# Substitutions in a minibinder against a GWxTD domain-containing protein

The surface this binder covered was a mostly helical patch of a GWxTD domain-containing protein from a Candidatus Stahlbacteria bacterium, where leucines and aromatic rings lay among charged side chains. The minibinder had 75 residues and met it with helices 1 and 3. All structures and binding outcomes here were computed, not measured.

Target sequence: MEVARSREFKIGKSEPMVTVTDKYDNLIISLLGDVEYQRYKRLPPQRKLEFIEKFKKSDVYLNYQGRVDYVNEHFKVGSKSGWKTDRGRLYIKYGQPDEIVSKTFEEIKPIKHWIYYSNGLHFIFMDLTGDGDYRLVWSNSKDDPGYPNWERYLPYWAIEEY

Starting binder: QITEQEYKESEDLLGIAMFLFKKFVAPGVSDDGWLEALRRHAAEEDNLSPALLKLINEELAVIDAYEAQEAAANQ

Computed backbone of the complex, before any changes:
Amino acid sequence: MEVARSREFKIGKSEPMVTVTDKYDNLIISLLGDVEYQRYKRLPPQRKLEFIEKFKKSDVYLNYQGRVDYVNEHFKVGSKSGWKTDRGRLYIKYGQPDEIVSKTFEEIKPIKHWIYYSNGLHFIFMDLTGDGDYRLVWSNSKDDPGYPNWERYLPYWAIEEY
Amino acid sequence: QITEQEYKESEDLLGIAMFLFKKFVAPGVSDDGWLEALRRHAAEEDNLSPALLKLINEELAVIDAYEAQEAAANQ
Repeated sequence: MEVARSREFKIGKSEPMVTVTDKYDNLIISLLGDVEYQRYKRLPPQRKLEFIEKFKKSDVYLNYQGRVDYVNEHFKVGSKSGWKTDRGRLYIKYGQPDEIVSKTFEEIKPIKHWIYYSNGLHFIFMDLTGDGDYRLVWSNSKDDPGYPNWERYLPYWAIEEY
Repeated sequence: QITEQEYKESEDLLGIAMFLFKKFVAPGVSDDGWLEALRRHAAEEDNLSPALLKLINEELAVIDAYEAQEAAANQ
């Protein structure tokens, strides 16, 4: 679900109830696991709105808005909005990494490691096209995997040496 | 009166609230003590905990009312 629906939420208050709840789908997916997301999805629109209204007043929602602003400012590539990039998606989901390590090599395209200490997550992004659109090539996350064929792009030593 | 559908909706909202509290506020809290832990955290200006507590109290009231209806109907 695209962030473009989030912009529609900001436009007006006379929008249909279903359209209003749809604007939050990407956020709800990122906050909830599969089971809890299915609980949310089967709620009538009125009950979804009740939940959303309480949630919108929380620090979690306000932090989410800040993440969207950050990625659109810092991860934008040409006309591609930052939230559409792999780094943007993961930054919105997990927030600022505890450690970012940027590496350049002669043998492979530039990479960036993102390290999260509290949950043990490690992501490796690579600038495959040379335009700054770093794509998620490898991760240790089952929920956010890199490419199935990551060995084509990333030698094993690059995972271990950061 | 509380319908079976309204009861199921309240159970779903309660499950969502419990999940969010455990994910963002108290990752180590057990299922046995999570409501008491939530009430304690809600007093500490954690905007998620007060919002979750309010939601949970409303949904628990629906669940309690439905269960009282069922008990009365089974007499």

Each round modified the template, meaning the best design so far, and was compared with it.

## Round 1: glutamate 11 to aspartate, phenylalanine 24 to tyrosine

Assessed for target binding, this variant was predicted to bind far less strongly than the template. On binder helix 1, Glu11 had only grazed target Arg39, while Phe24 had rested against target Leu31 and Val60. The variant could not be placed reliably. A tyrosine hydroxyl may have suited that greasy spot poorly, but neither substitution was tested alone.

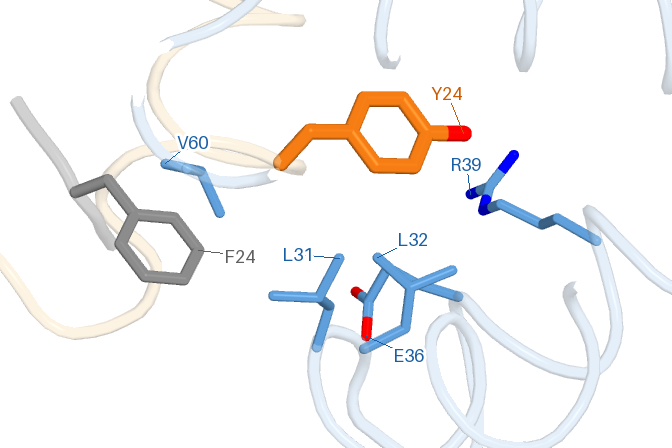
Phenylalanine 24 (gray) to tyrosine (orange), overlaid on the template's pose, with target residues including Leu31 and Val60 in blue. Dashes in these pictures mark polar contacts in a single prediction; the text follows the consensus of the predictions, so the two can differ.

## Round 2: glutamate 11 to glutamine, glutamate 58 to glutamine

Bearing these substitutions, the binder was predicted to bind about as strongly as before, and the template stayed. Binder Gln11 made a backbone hydrogen bond with target Arg39. On helix 3, position 58 traded its salt bridge to target Lys54 for a hydrogen bond, so neither negative charge appeared essential.

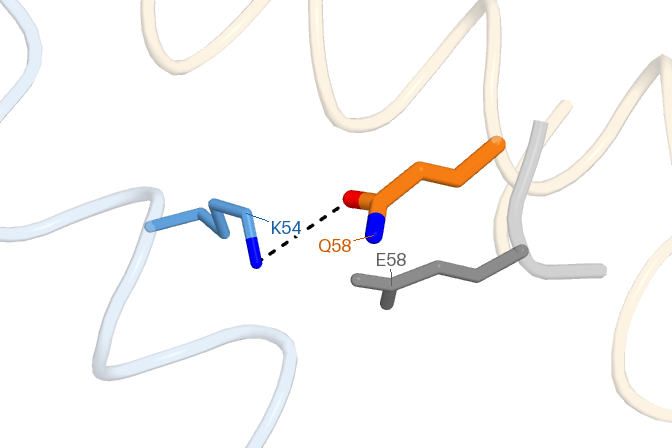
Glutamate 58 to glutamine, beside target Lys54.

## Round 3: leucine 13 to isoleucine, lysine 54 to glutamate

This mutant's predicted binding was enhanced, and it became the template. The binder's Lys54, on helix 3, had lacked a steady partner, whereas Glu54 formed a salt bridge with the target's own Lys54. On helix 1, Leu13 had touched target Leu43, Arg47 and Phe51, but Ile13 kept only Leu43.

Elsewhere, binder Leu20, Phe24 and Val25 gained contacts with target Val60, Asn63 and Asp59 respectively, while binder Ile16 lost target Leu32. Putting an acid opposite a lysine plausibly helped, though its share was not isolated.

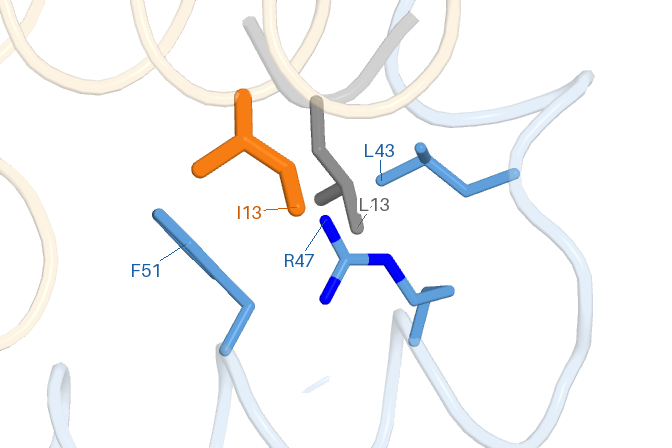
Leucine 13 to isoleucine, with target Leu43, Arg47 and Phe51.

## Round 4: isoleucine 16 to leucine, glutamate 54 to serine

Given these substitutions, binding was expected to diminish. On helix 1, Leu16 kept isoleucine's contacts with target Arg39, Tyr40 and Phe51 and added Leu32 and Glu36. However, the short, neutral Ser54 hardly reached target Lys54. Binder Glu11 and Phe24 also lost backbone hydrogen bonds, and Val25 left target Asp59. These losses, with the salt bridge, may have outweighed the extra packing.

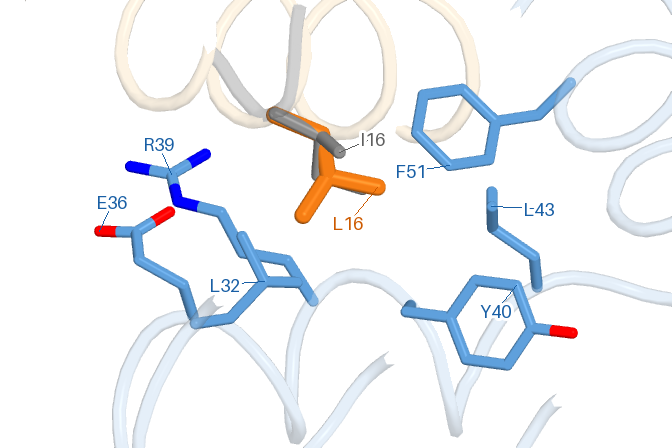
Isoleucine 16 to leucine, among target Leu32, Glu36, Arg39, Tyr40 and Phe51.

## Round 5: phenylalanine 19 to asparagine, glutamate 58 to lysine

When its binding was computed, this variant came out stronger than the template, and both substitutions were carried forward. On helix 1, Phe19 had lain against target Leu32 and Glu36. Asn19 stayed against Glu36 and hydrogen-bonded to it, an amide being a natural partner for a carboxylate.

Binder Glu58 had by now no steady contact, whereas Lys58 formed a salt bridge with target Glu50. Binder Ile16 also regained target Leu32. Either substitution, or both, could have supplied the gain.

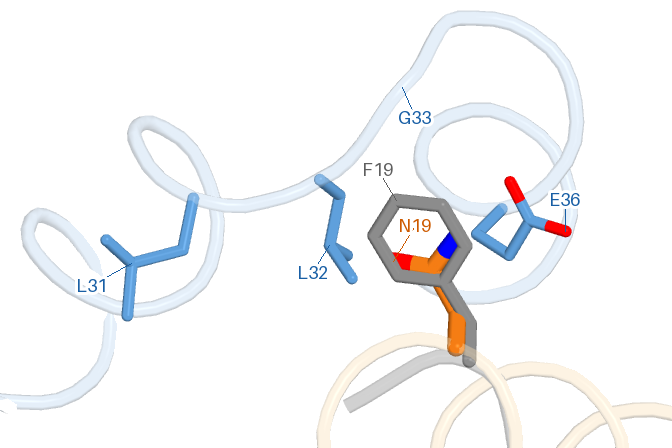
Phenylalanine 19 to asparagine, near target Leu31, Leu32, Gly33 and Glu36.

## Round 6: aspartate 12 to tyrosine, glutamate 59 to leucine

Carrying this pair, the binder was predicted to bind far more weakly. Asp12 on helix 1 had formed a salt bridge with target Arg42, and Glu59 on helix 3 another with target Arg47. No dependable pose emerged, but neither replacement could offer those arginines a negative charge.

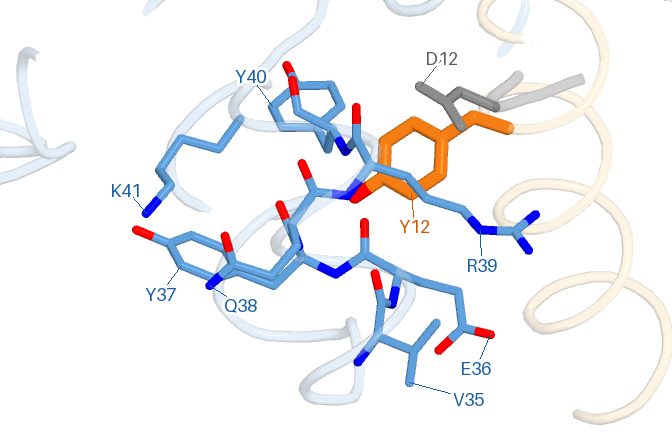
Aspartate 12 to tyrosine, overlaid on the template's pose, with target Val35 through Lys41.

## Round 7: isoleucine 13 to leucine, asparagine 19 to phenylalanine

In this double reversion, modelled binding was diminished. Binder Leu13 recovered target Phe51, and Phe19 recovered target Leu32 but gave up the hydrogen bond to Glu36. Binder Ile16 lost Leu32 again. Since binder Glu54 and Lys58 remained, the result suggested that Ile13, Asn19 or both contributed in their own right.

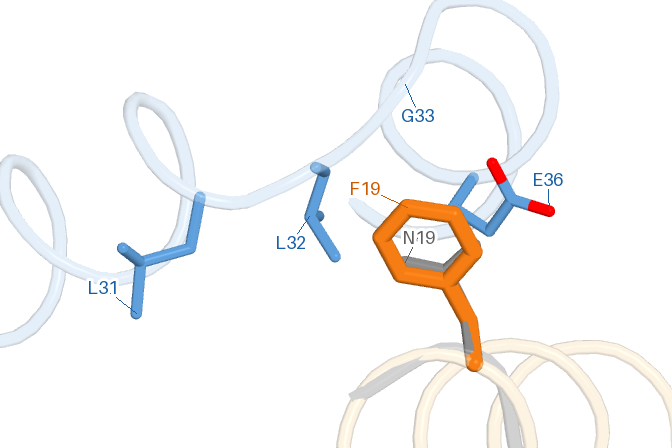
Asparagine 19 to phenylalanine, near target Leu32 and Glu36.

## Round 8: aspartate 12 to glutamate, glutamate 59 to valine

With these substitutions, much weaker binding was expected, and the binder's placement was uncertain. Binder Glu12 kept the charge that had paired with target Arg42, though on a longer side chain. Val59 removed the acid facing target Arg47, and valine also favors helices less. That made position 59 the likelier cause, without clearing position 12.

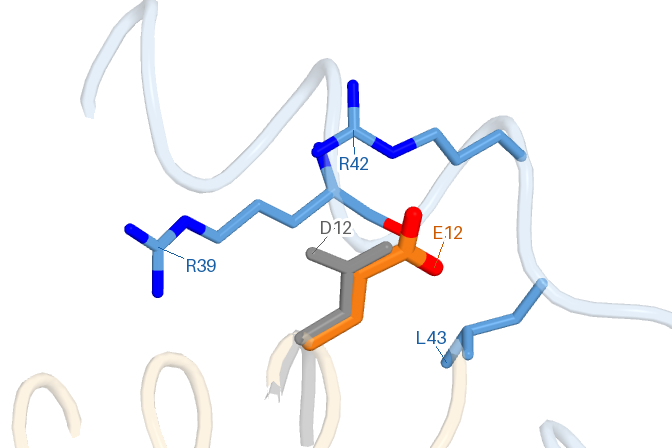
Aspartate 12 to glutamate, overlaid on the template's pose, with target Arg39, Arg42 and Leu43.

## Round 9: phenylalanine 21 to tyrosine, glutamate 54 to methionine

Assessed against the template, this variant was predicted to bind far less strongly. On helix 1, Phe21 had only brushed target Val60, and Tyr21 found no lasting contact. Binder Met54 could not keep the salt bridge to target Lys54. Hydrophobic packing also thinned, as binder Ile16 lost target Leu32 and Leu20 lost target Leu31 and Val60. Both kinds of loss probably mattered.

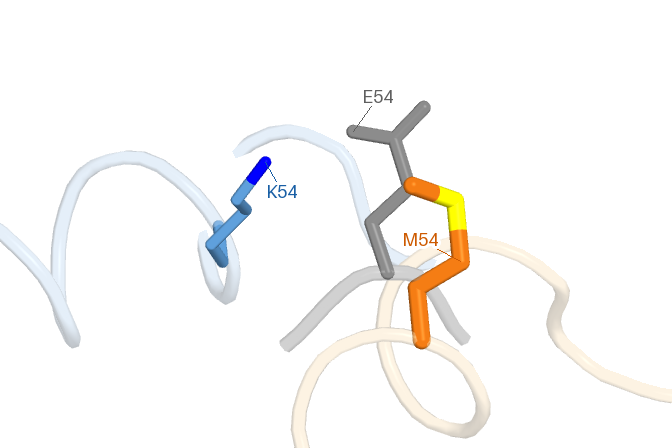
Glutamate 54 to methionine, beside target Lys54.

## Round 10: glutamate 9 to proline, histidine 41 to glutamine

Bearing these substitutions, the binder had far weaker predicted binding and no trustworthy pose. Binder Glu9 had nestled against target Leu43 and Pro44 and paired with Arg47, while His41 on helix 2 had hydrogen-bonded to target Asp59. Proline removed a charge and, lacking a backbone amide hydrogen, may also have disturbed helix 1. The effect of Gln41 could not be separated.

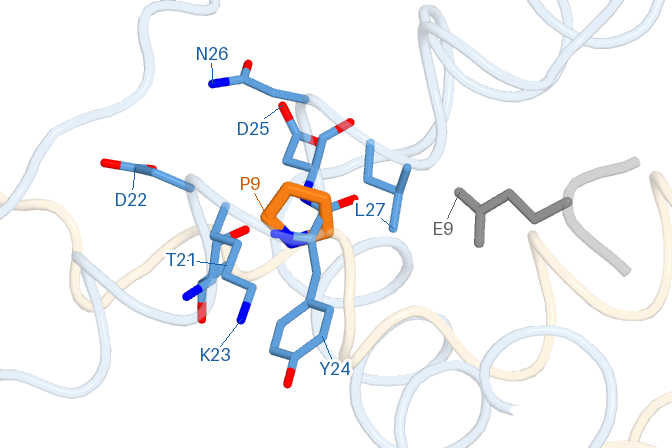
Glutamate 9 to proline, overlaid on the template's pose, with target Thr21 through Leu27.

## Round 11: phenylalanine 24 to isoleucine, valine 25 to aspartate

This mutant's computed binding was greatly diminished. Binder Phe24 had sat among target Leu31, Val60, Tyr64 and Arg67, with Val25 against target Asp59 and Val60. The new contacts could not be established, but isoleucine may have underfilled the ring's space, and Asp25 may have repelled target Asp59.

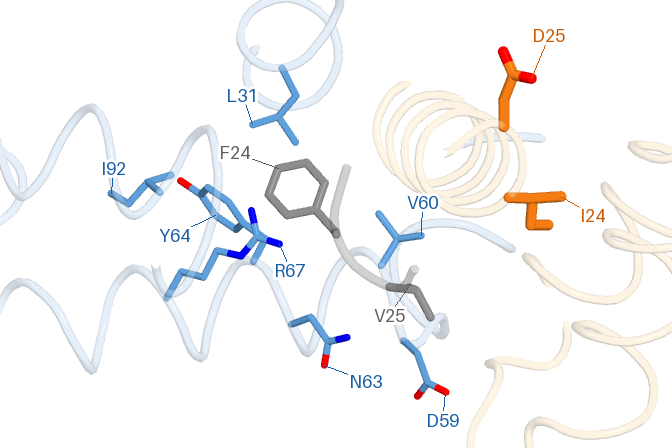
Phenylalanine 24 to isoleucine and valine 25 to aspartate, overlaid on the template's pose, with target Leu31, Asp59, Val60 and Tyr64.

## Round 12: leucine 20 to tyrosine, phenylalanine 24 to aspartate

Given this pair, binding was expected to fall sharply, and no convincing complex was found. On helix 1, Leu20 had been surrounded by target Leu31, Leu32, Phe51, Phe55 and Val60. Tyrosine may have crowded that hydrophobic site, while Asp24 would have put a charge where the binder's ring had packed.

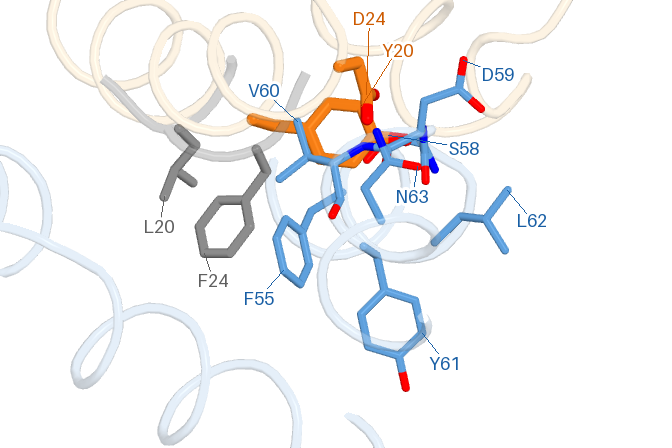
Leucine 20 to tyrosine and phenylalanine 24 to aspartate, overlaid on the template's pose, with target Phe55 and Ser58 through Asn63.

## Round 13: proline 27 to arginine, glutamate 59 to lysine

On assessment, this variant was predicted to bind far less strongly than the template. Pro27, in a binder loop, had scarcely met target Ser118, though it may have shaped the turn. The pose was unresolved, but binder Lys59 would have replaced the salt bridge to target Arg47 with like charges facing each other.

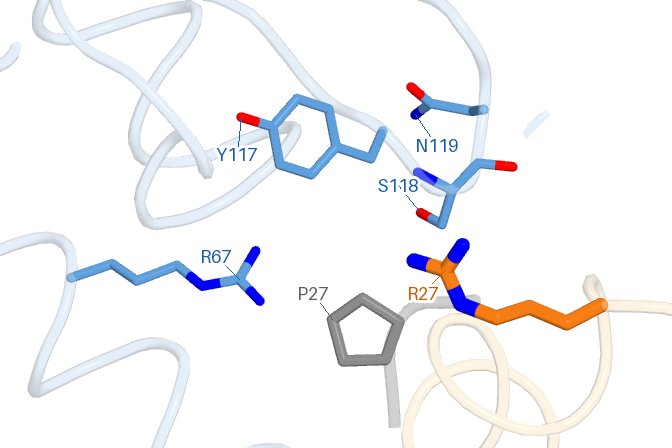
Proline 27 to arginine, overlaid on the template's pose, with target Arg67, Tyr117, Ser118 and Asn119.

## Round 14: leucine 48 to alanine, glutamate 59 to lysine

With this pair in place, the binder was modelled as binding far more weakly, without a reliable pose. Leu48, in a binder loop, had leaned on target Asp59, and alanine offered less reach. The charge reversal opposite target Arg47, shared with the previous round, was the common suspect.

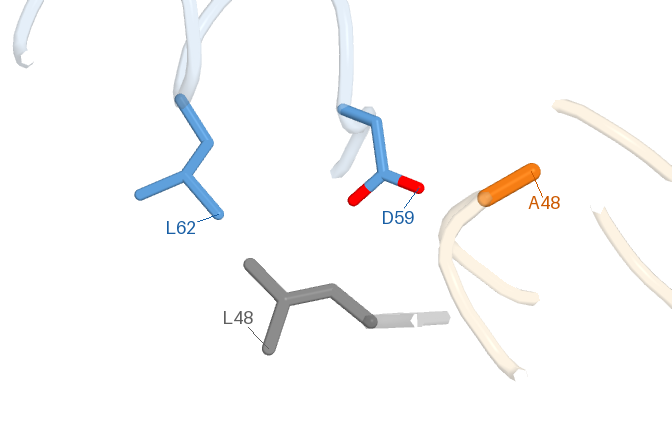
Leucine 48 to alanine, overlaid on the template's pose, with target Asp59 and Leu62.

## Round 15: leucine 48 to isoleucine, glutamate 54 to glutamine

For this mutant, predicted binding was greatly reduced. Binder Ile48 exchanged packing against target Asp59 for a backbone hydrogen bond and reached target Leu62. Binder Gln54 held target Lys54 by a hydrogen bond instead of a salt bridge. The lost charge may have mattered, but these modest contact changes did not explain so large a drop.

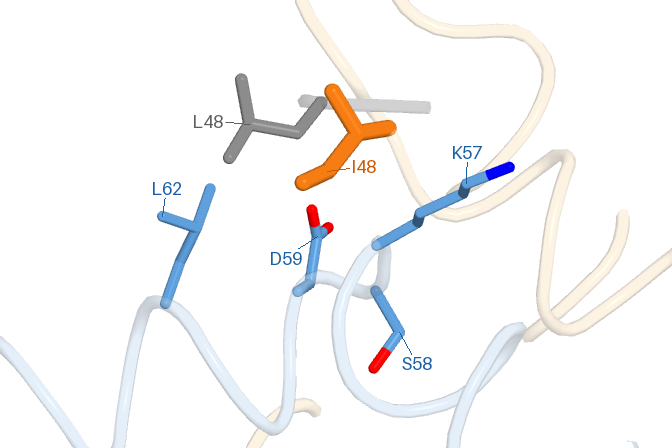
Leucine 48 to isoleucine, with target Lys57, Ser58, Asp59 and Leu62.

## Round 16: asparagine 47 to glutamate, glutamate 59 to alanine

Given these substitutions, far poorer binding was expected, and the binder could not be positioned with confidence. Its loop residue Asn47 had made no stable target contact. Ala59 removed the carboxylate paired with target Arg47, which seemed the likelier cause, although the new loop charge could have contributed.

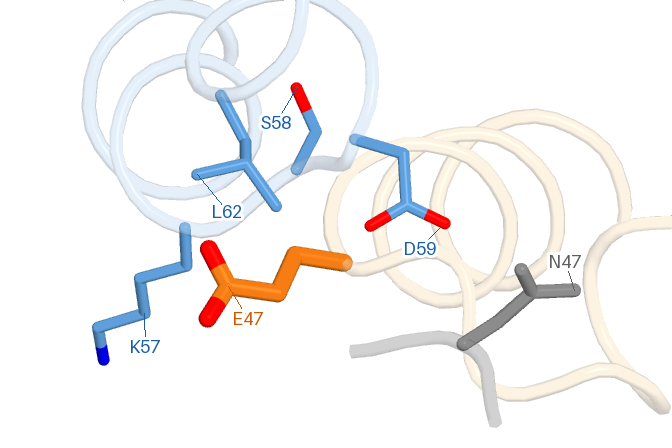
Asparagine 47 to glutamate, overlaid on the template's pose, with target Lys57, Ser58, Asp59 and Leu62.

## The final design and what this target wants

The best design was the template from round 5, with far better predicted binding than the start. It carried leucine 13 to isoleucine, phenylalanine 19 to asparagine, lysine 54 to glutamate and glutamate 58 to lysine.

Final binder: QITEQEYKESEDILGIAMNLFKKFVAPGVSDDGWLEALRRHAAEEDNLSPALLELINKELAVIDAYEAQEAAANQ

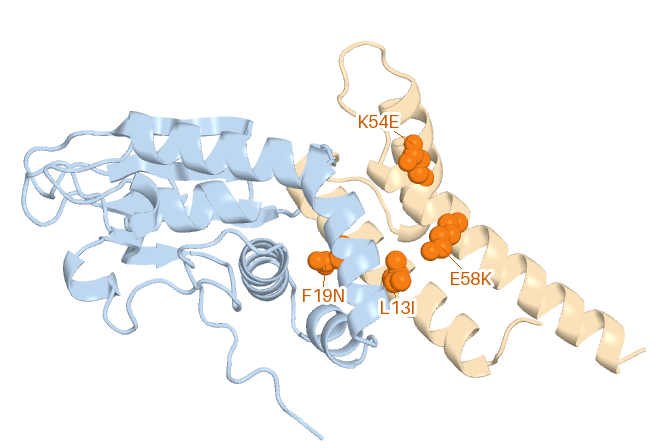
The final complex, with the target pale blue, the binder pale orange and side chains that differ from the start as orange spheres.

Because substitutions came in pairs, preferences at single positions remained inferences. The predictions favored a hydrophobic stripe on binder helix 1, with Ile16, Leu20 and Phe24 covering the target patch around Leu31, Leu32, Phe51 and Val60. Beside it, they preferred Ile13 against target Leu43 together with a small polar Asn19 at target Glu36.

Around that core, they favored complementary charges: binder Glu9 and Glu59 at target Arg47, Asp12 at target Arg42, Glu54 at target Lys54, and Lys58 at target Glu50. Every variant that gave up binder Glu54 or Glu59 had weaker predicted binding. The predictions also argued against proline at binder position 9, tyrosine at 20, an acid at 25, and tyrosine, isoleucine or aspartate in place of Phe24.